Side chains for a nanobody against GD24071

The surface this nanobody covers on GD24071, a fly (Cyclorrhapha) protein, consists of one face of a helix, the strand beside it and short stretches of loop. Nothing here is measured at the bench: both the structures and the effects of mutations come from computational prediction.

The target sequence, which may be a single domain of the protein, is: MQNASQNYFQRLKRRMTRLFVTTRWDDTIKRLMGTIERLGGYTCKFGDDGVVTVSTVDRNKLRLVFKAHIIEMDGKILVDCRLSKGCGLEFKRRFIKIKNALEDIVLKGPTTWPIAIATNSVP

The starting nanobody is: EVQLVESGGGLVQAGGSLRLFCAASGFTVSDELMAWLRQAPGKRREWVALILTETIKLYADSVKDRFTISRDNAKNTVSLQMNSLKPEDTAIYFCARLVNGKADLWGQGTQVTVSS

Folding the sequences together gives this model.
């Protein structure tokens, strides 16, 4: 029971914190980092793997750390945010603020993915 | 034509400071994402600092609060101020322009050696 609930929440968090965007990588990172800066209270660092680590302190004075990775996939840019440390609910709350600030560049709807890409591998 | 040239490297004692310069020709640094990378002997080239805008700068964890990336648009240069240097900062340092998150142009590099 608890194991199934944990897996469900893990999958839900991953789906809810990924955004396809219409901007190129360079503009996407500027928009993302500009949003994080404007929201305030965050410390950011750039890692060897091209991942941005974002740190803050939540409302309960507990450390919250998530990682953002900007990945090119088939001509589209994915912003993938993953919780590294801290409360998942606090992470989701902050991700929603970031997503809302980026709404104008978010690619609308999962139906924009062609079925051929999802079912066909090119060698 | 399109070129990046690094300078300012040298030998410095641990705890010391050094300022690297990167001169760009053939393009305008203020229009681009610019970065410093480094490569220590036997290691992969790693990111050191990235400047996105005049106010948004990103650093590797190992150099944060010790290194500062900046650019001088009038001189079309990027610089890296390195303070509190450690022997593990010893590397060849490269200035780079990024396109789609990848370095597409970099110079020959400048050697920084930090003695203990």
């Amino acid at each position: 029971m608890q194991n199934a609930s944990q897996n469900y929440f893990q999958r839900l968090k991953r789906r809810m914190t990924r955004l396809f965007v219409t901007t190129r990588w360079d503009d996407t990172i500027k928009r993302l980092m500009g949003t994080i800066e404007r929201l305030g209270g965050y410390t950011c660092k750039f890692g060897d793997d091209g991942v941005v680590t974002v740190s803050t302190v939540d409302r309960n004075k507990l450390r919250l750390v998530f990682k953002a990775h900007i990945i090119e996939m088939d001509g589209k840019i994915l912003v993938d945010c993953r919780l590294s440390k801290g409360c998942g609910l606090e992470f989701k709350r902050r991700f929603i603020k970031i997503k809302n600030a980026l709404e104008d560049i978010v690619l609308k709807g999962p139906t924009t993915w062609p079925i051929a890409i999802a079912t066909n591998s090119v060698p | 034509e399109v070129q990046l040239v690094e300078s300012g490297g040298g030998l410095v004692q641990a705890g010391g400071s050094l300022r690297l310069f990167c001169a760009a020709s053939g393009f305008t640094v203020s229009d681009e994402l610019m970065a410093w990378l480094r490569q220590a002997p036997g290691k992969r080239r790693e990111w050191v600092a990235l400047i996105l805008t005049e106010t948004i700068k990103l650093y590797a964890d190992s150099v944060k609060d010790r290194f500062t990336i900046s650019r001088d648009n009038a001189k079309n240069t990027v610089s890296l101020q390195m303070n509190s240097l450690k022997p593990e900062d010893t590397a060849i340092y490269f200035c780079a322009r990024l396109v789609n998150g990848k370095a597409d142009l970099w110079g020959q590099g400048t050697q920084v050696t930090v003695s203990s």

Numbering runs sequentially along each chain, without an antibody scheme. At the outset, the binder's CDR2 lays Leu50, Leu52, Ile56 and Leu58 over a hydrophobic patch formed by the target's Ile29, Met33 and Phe46. Framework Trp47 also meets Phe46, and the binder's Asp61 forms a salt bridge with target Lys45, while CDR1 and CDR3 approach target Asp26. Each mutant is built on and compared with the template, meaning the best design so far. Mutations always refer to the binder.

The first mutant combines Leu50Asp, Leu52Tyr, Thr55His and Gly101Tyr, and is predicted to weaken binding greatly. It has no reliable docked position. The two leucines it removes cover the target's Phe46, Ile29 and Met33, whereas Thr55 and Gly101 only graze the target. Disruption of the hydrophobic patch is a plausible cause, but this mutant cannot separate the four changes.

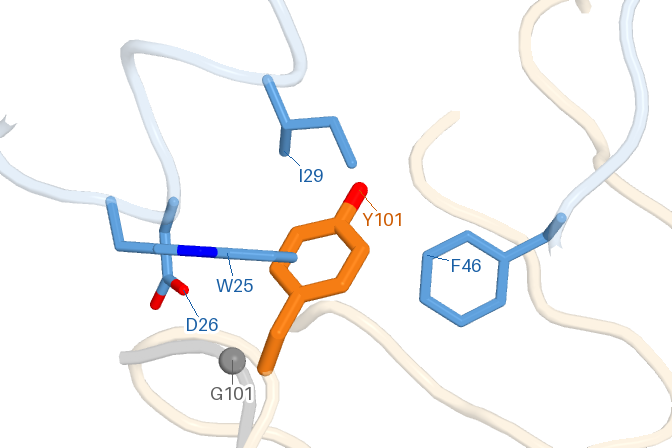
Gly101Tyr, overlaid on the template's pose near target Trp25, Asp26, Ile29 and Phe46, with the old residue gray, the new one orange and the target's residues blue. Throughout, dashed lines are the polar contacts of just the one model drawn; the text counts only contacts that most of the models share.

With Ile56Leu, in CDR2, predicted affinity is essentially unchanged. Isoleucine rests on target Met33, and leucine extends that contact along the helix to Gly34 and Glu37. The binder's Thr53 also picks up target Lys30, but its Leu33 loses that residue, and its Tyr59 loses a backbone hydrogen bond to target Phe46. Gains and losses may simply cancel, and the template keeps isoleucine.

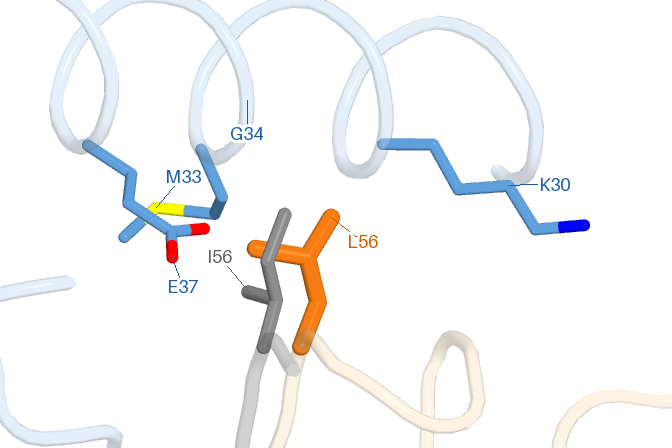
Ile56Leu beside target Lys30, Met33, Gly34 and Glu37.

Leu33Arg, Leu50Ile, Leu98Val and Asn100Asp together are predicted to destabilize the complex severely, leaving its arrangement uncertain. In the template, Leu33 of CDR1 lies against target Asp26 and Lys30, Leu50 meets Phe46, and CDR3's Leu98 and Asn100 sit by Asp26. Arginine might be repelled by Lys30, or isoleucine's branching might fit Phe46 poorly, but no single mutation can be blamed.

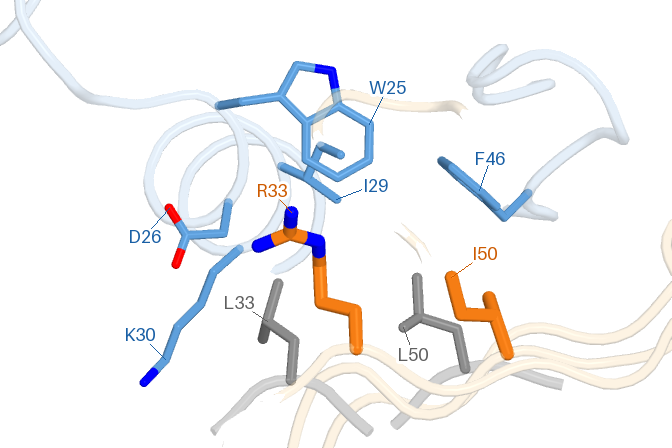
Leu33Arg and Leu50Ile with target Asp26, Ile29, Lys30 and Phe46.

Leu58Asn on its own is expected to hurt badly. Leucine here spans target Met33 and Phe46, linking helix and strand, and with asparagine no dependable pose emerges. The two side chains are similar in size, so polarity is the likely problem: an amide gives up hydrogen bonds to water and gets little back from a hydrophobic surface.

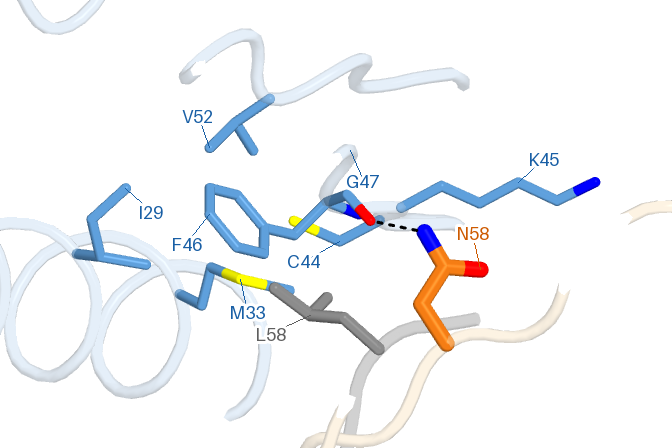
Leu58Asn among target Met33, Cys44, Phe46 and Val52.

Predicted affinity also decreases sharply for Leu50Asp alone. The leucine's contact with target Phe46 gives way to a complex that cannot be modelled with confidence. Burying a carboxylate against an aromatic ring, with no compensating charge, is probably too costly. This mutation would be enough to account for the first mutant's result.

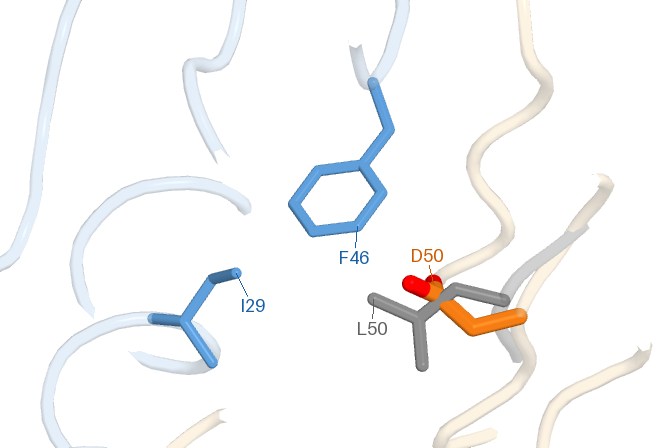
Leu50Asp, overlaid on the template's pose, near target Ile29 and Phe46.

Taken singly, Leu52Tyr is predicted to weaken binding drastically, so the first mutant holds at least two damaging changes. Leu52 sits against Ile29 and Met33 on the target helix, and the tyrosine version finds no settled position. A long, rigid ring ending in a hydroxyl presumably cannot fit where a compact aliphatic side chain does.

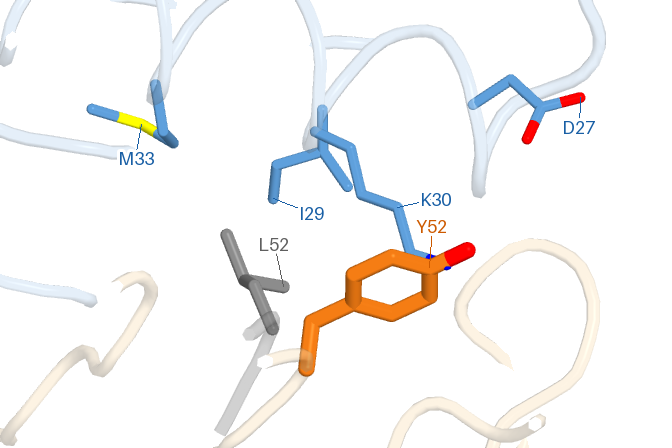
Leu52Tyr, overlaid on the template's pose, by target Ile29, Lys30 and Met33.

A mutant carrying Thr55Asn, Ile56Asn, Leu98Tyr and Asn100Met shows a large decrease in predicted affinity. It swaps the hydrophobic residue on target Met33 for a polar one, replaces the residue whose backbone bonds to target Asp26, and alters two peripheral positions. Any of these could contribute, and without a trustworthy pose the contacts cannot say which.

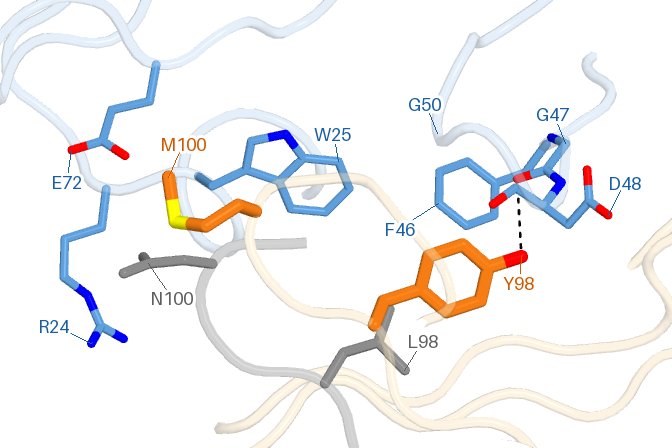
Asn100Met and Leu98Tyr near target Arg24, Trp25, Phe46 and Asp48.

Ile56Val is expected to hurt, though less severely. Valine still touches target Met33, so the contacts alone do not explain the loss. It is one carbon smaller than either isoleucine or leucine, and may cover the methionine less fully.

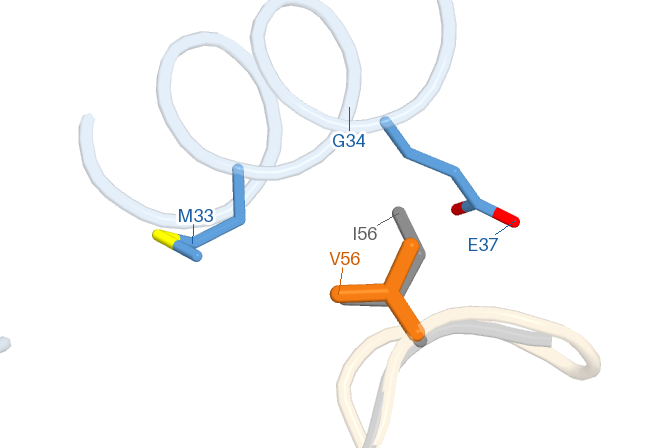
Ile56Val beside target Met33, Gly34 and Glu37.

The combination of Leu33Ile, Val99Gly, Asn100Leu and Gly101Arg is predicted to destabilize the complex greatly. All four original residues lie around target Asp26, and the mutant has no convincing placement. Rewriting three consecutive CDR3 residues, including moving a flexible glycine, could reshape the loop, though the individual effects are unresolved.

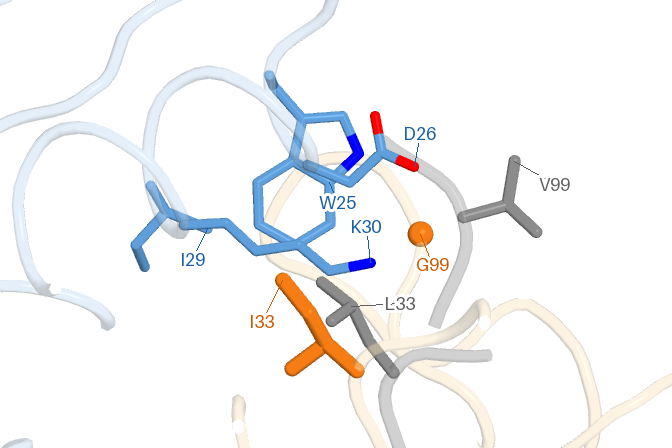
Leu33Ile and Val99Gly with target Trp25, Asp26, Ile29 and Lys30.

Leu33Ile, Leu52Phe, Ile56Val and Gly101Ile, made together, are expected to hurt a great deal, and the docking again becomes uncertain. Valine at 56 is already unfavorable by itself, and phenylalanine puts a ring against target Ile29 and Met33, as tyrosine did. Those are reasonable suspects, although the other two mutations are not cleared.

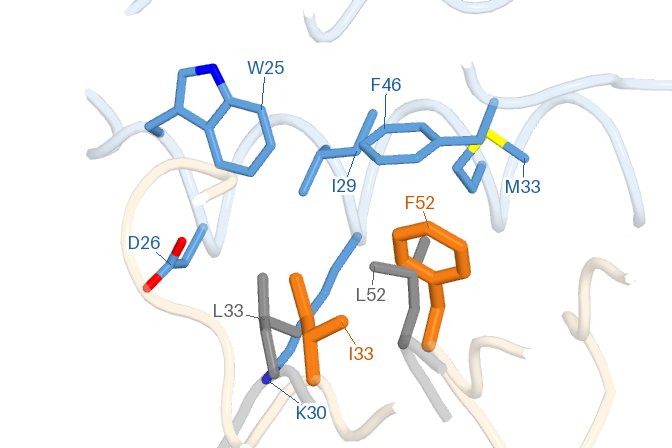
Leu33Ile and Leu52Phe near target Asp26, Ile29, Lys30 and Met33.

A mutant with Leu33Ile, Ile56Leu, Val99Tyr and Ala103Pro is predicted to strengthen binding. Ile33 keeps leucine's contacts with target Asp26 and Lys30, Leu56 lies against Gly34 and Glu37, and Tyr99 brushes Arg24 as well as Asp26. Pro103 makes no lasting contact, but might stiffen CDR3. The binder's Glu46 also no longer sits close to the like-charged target Asp48. Ile56Leu was neutral alone, and none of the four can be singled out for credit. All are carried into the new template.

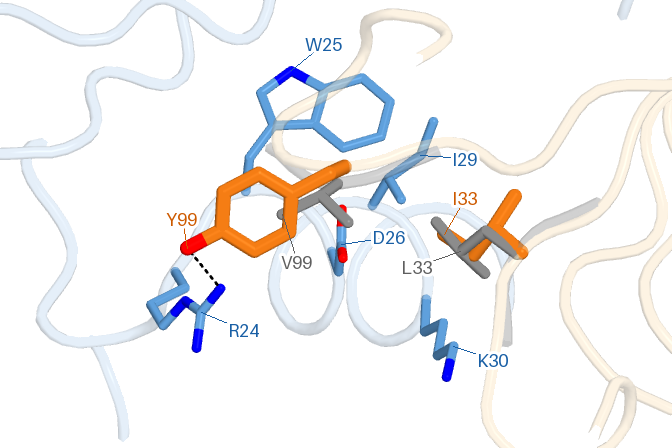
Leu33Ile and Val99Tyr with target Arg24, Trp25, Asp26 and Lys30.

Predicted affinity increases with Glu32Tyr, in CDR1. Neither residue touches the target consistently, and the binder's Glu46 is back near target Asp48, so these contacts offer no explanation. An indirect effect on loop shape or overall charge is possible. Tyr32 joins the template.

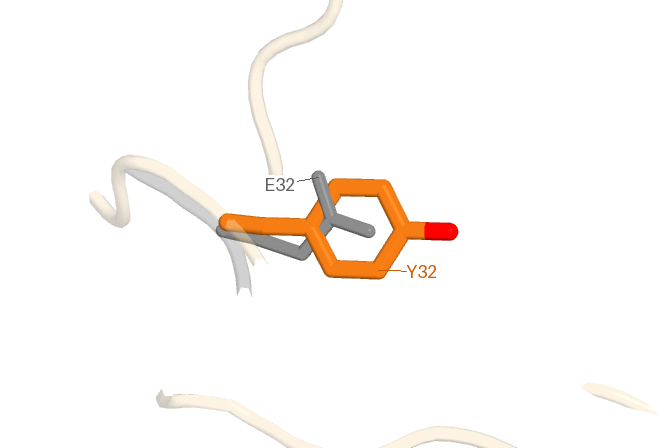
Glu32Tyr, with no target residue close enough to be drawn.

Leu52Gln is predicted to weaken binding severely. The packing against target Ile29 and Met33 goes, along with any well-defined pose. Glutamine is flexible and slimmer than tyrosine, so bulk is unlikely to be the whole story here. Together, the substitutions suggest that the position needs both a hydrophobic side chain and a leucine-like shape.

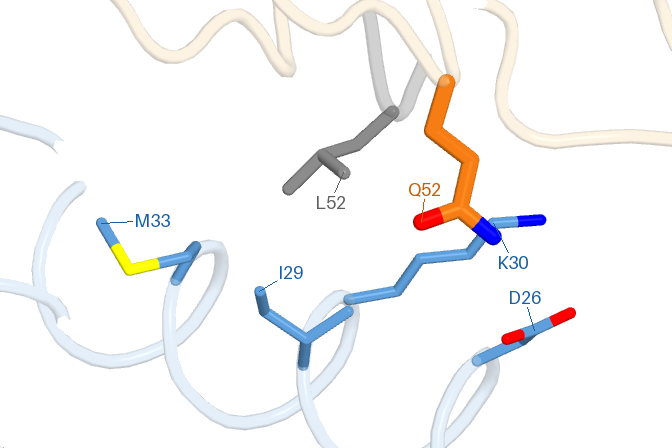
Leu52Gln, overlaid on the template's pose, by target Ile29, Lys30 and Met33.

Leu50Asn, Leu56Ile, Tyr59Trp and Tyr99Leu are jointly predicted to destabilize the complex by a wide margin. Asn50 still meets target Phe46, but with a polar group. Ile56 touches only Met33, where the template's leucine now spans Met33, Gly34 and Glu37, and Leu99 no longer reaches Arg24. Trp59 lacks tyrosine's backbone hydrogen bond to Phe46. The template's bonds from binder Lys64 to the backbone of target Cys44, and from the backbone of binder Gly101 to target Asp26, also disappear. Binder Leu58 gains a contact with Cys44, but the interface seems to loosen in several places, with no one cause isolated.

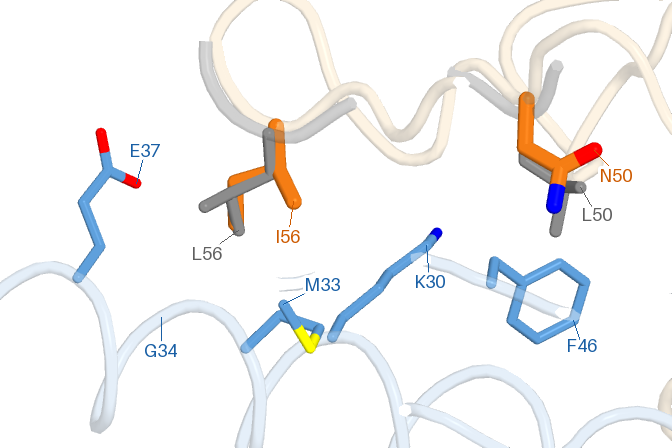
Leu56Ile and Leu50Asn with target Met33, Gly34, Glu37 and Phe46.

For Asn100Leu alone, predicted affinity decreases steeply. In the current template, Asn100 hydrogen bonds to target Arg24 and, through its backbone, to Asp26. Leucine makes neither bond and merely skims Trp25 and Asp26. Farther off, the binder's Tyr59 and Lys64 lose their bonds to the target strand, suggesting that a polar anchor in CDR3 helps position the whole nanobody.

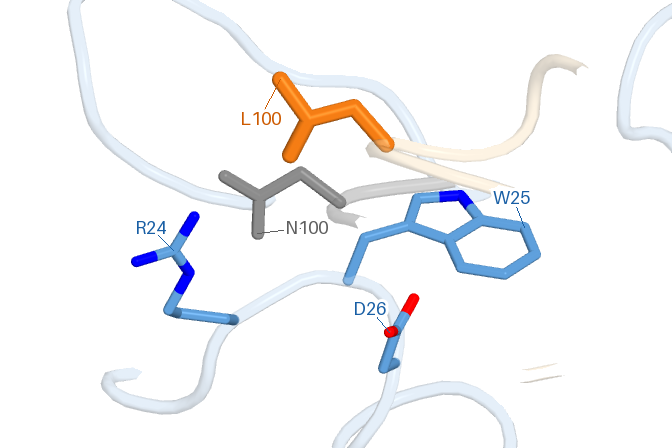
Leu100 in place of Asn100, beside target Arg24, Trp25 and Asp26.

Leu98Phe, also in CDR3, is predicted to weaken binding. Leucine only grazes target Asp26, and the ring adds just a glancing contact with Trp25, while binder Tyr59 loses its backbone bond to target Phe46. The extra bulk may nudge the nanobody away from the strand.

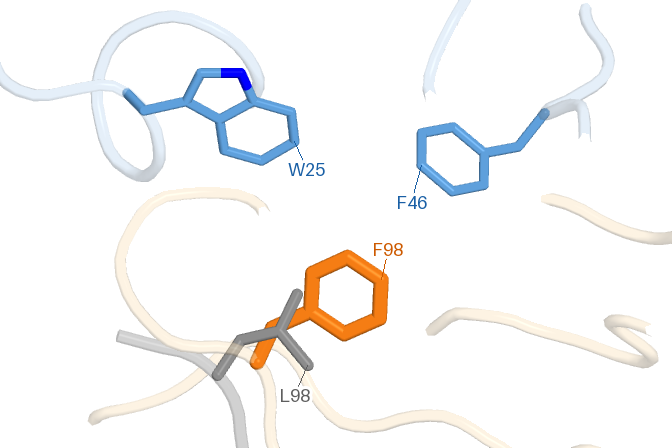
Leu98Phe near target Trp25 and Phe46.

Asn100Asp by itself is expected to help. Aspartate has nearly the shape of asparagine and keeps the backbone bond to target Asp26, while the hydrogen bond to Arg24 becomes a salt bridge. That attraction apparently outweighs having a negative charge near Asp26. The same mutation appeared earlier in an unfavorable group of four on the starting template, which shows how little a combined result says about each member. Asp100 is kept.

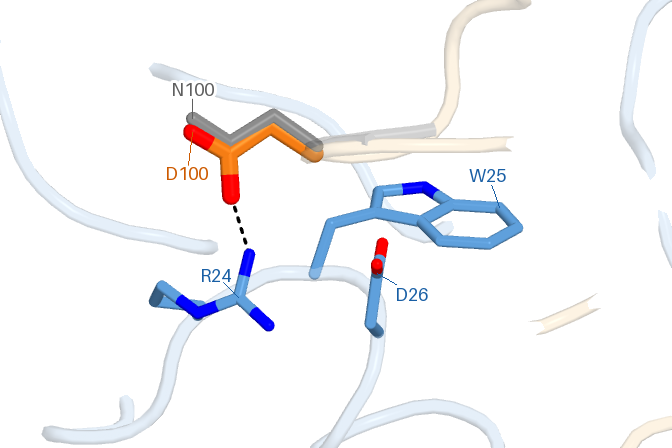
Asn100Asp with target Arg24, Trp25 and Asp26.

The best design overall therefore carries Glu32Tyr, Leu33Ile, Ile56Leu, Val99Tyr, Asn100Asp and Ala103Pro. It is predicted to bind far more strongly than the starting nanobody, with a confidently modelled interface.

Its sequence is: EVQLVESGGGLVQAGGSLRLFCAASGFTVSDYIMAWLRQAPGKRREWVALILTETLKLYADSVKDRFTISRDNAKNTVSLQMNSLKPEDTAIYFCARLYDGKPDLWGQGTQVTVSS

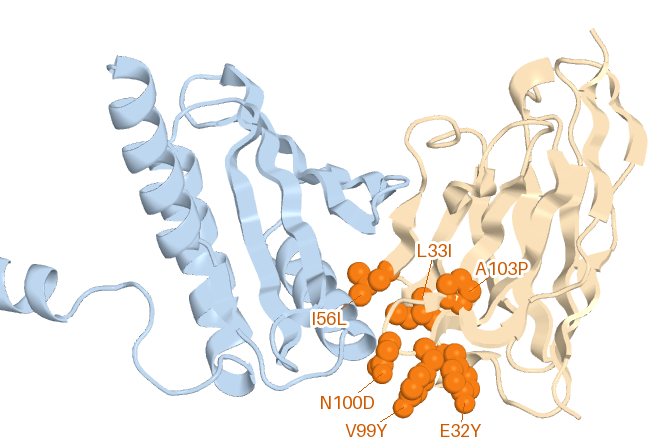
The whole final complex, with the target pale blue, the binder pale orange and the side chains that differ from the start shown as orange spheres.

For this target, the predictions favor an aliphatic CDR2 over the hydrophobic patch: binder Leu50 on target Phe46, Leu52 on Ile29 and Met33, and Leu58 across Met33 and Phe46. Binder position 56 suits leucine or isoleucine better than valine. Along the target strand, the favored design keeps the binder's Trp47 against Phe46, Tyr59 backbone-bonded to Phe46, Asp61 paired with Lys45 and Lys64 bonded to Cys44, although none of these was mutated in isolation.

At the start of the target helix, the predictions favor a short polar residue at binder position 100, preferably aspartate, to engage Arg24 while the CDR3 backbone bonds to Asp26. Binder Tyr32 is favored for unclear reasons, and Ile33, Tyr99 and Pro103 are supported only as part of a group. The changes they argue against are polar or charged side chains at 50, 52 and 58, aromatic bulk at 52 or 98, and a hydrophobic residue at 100.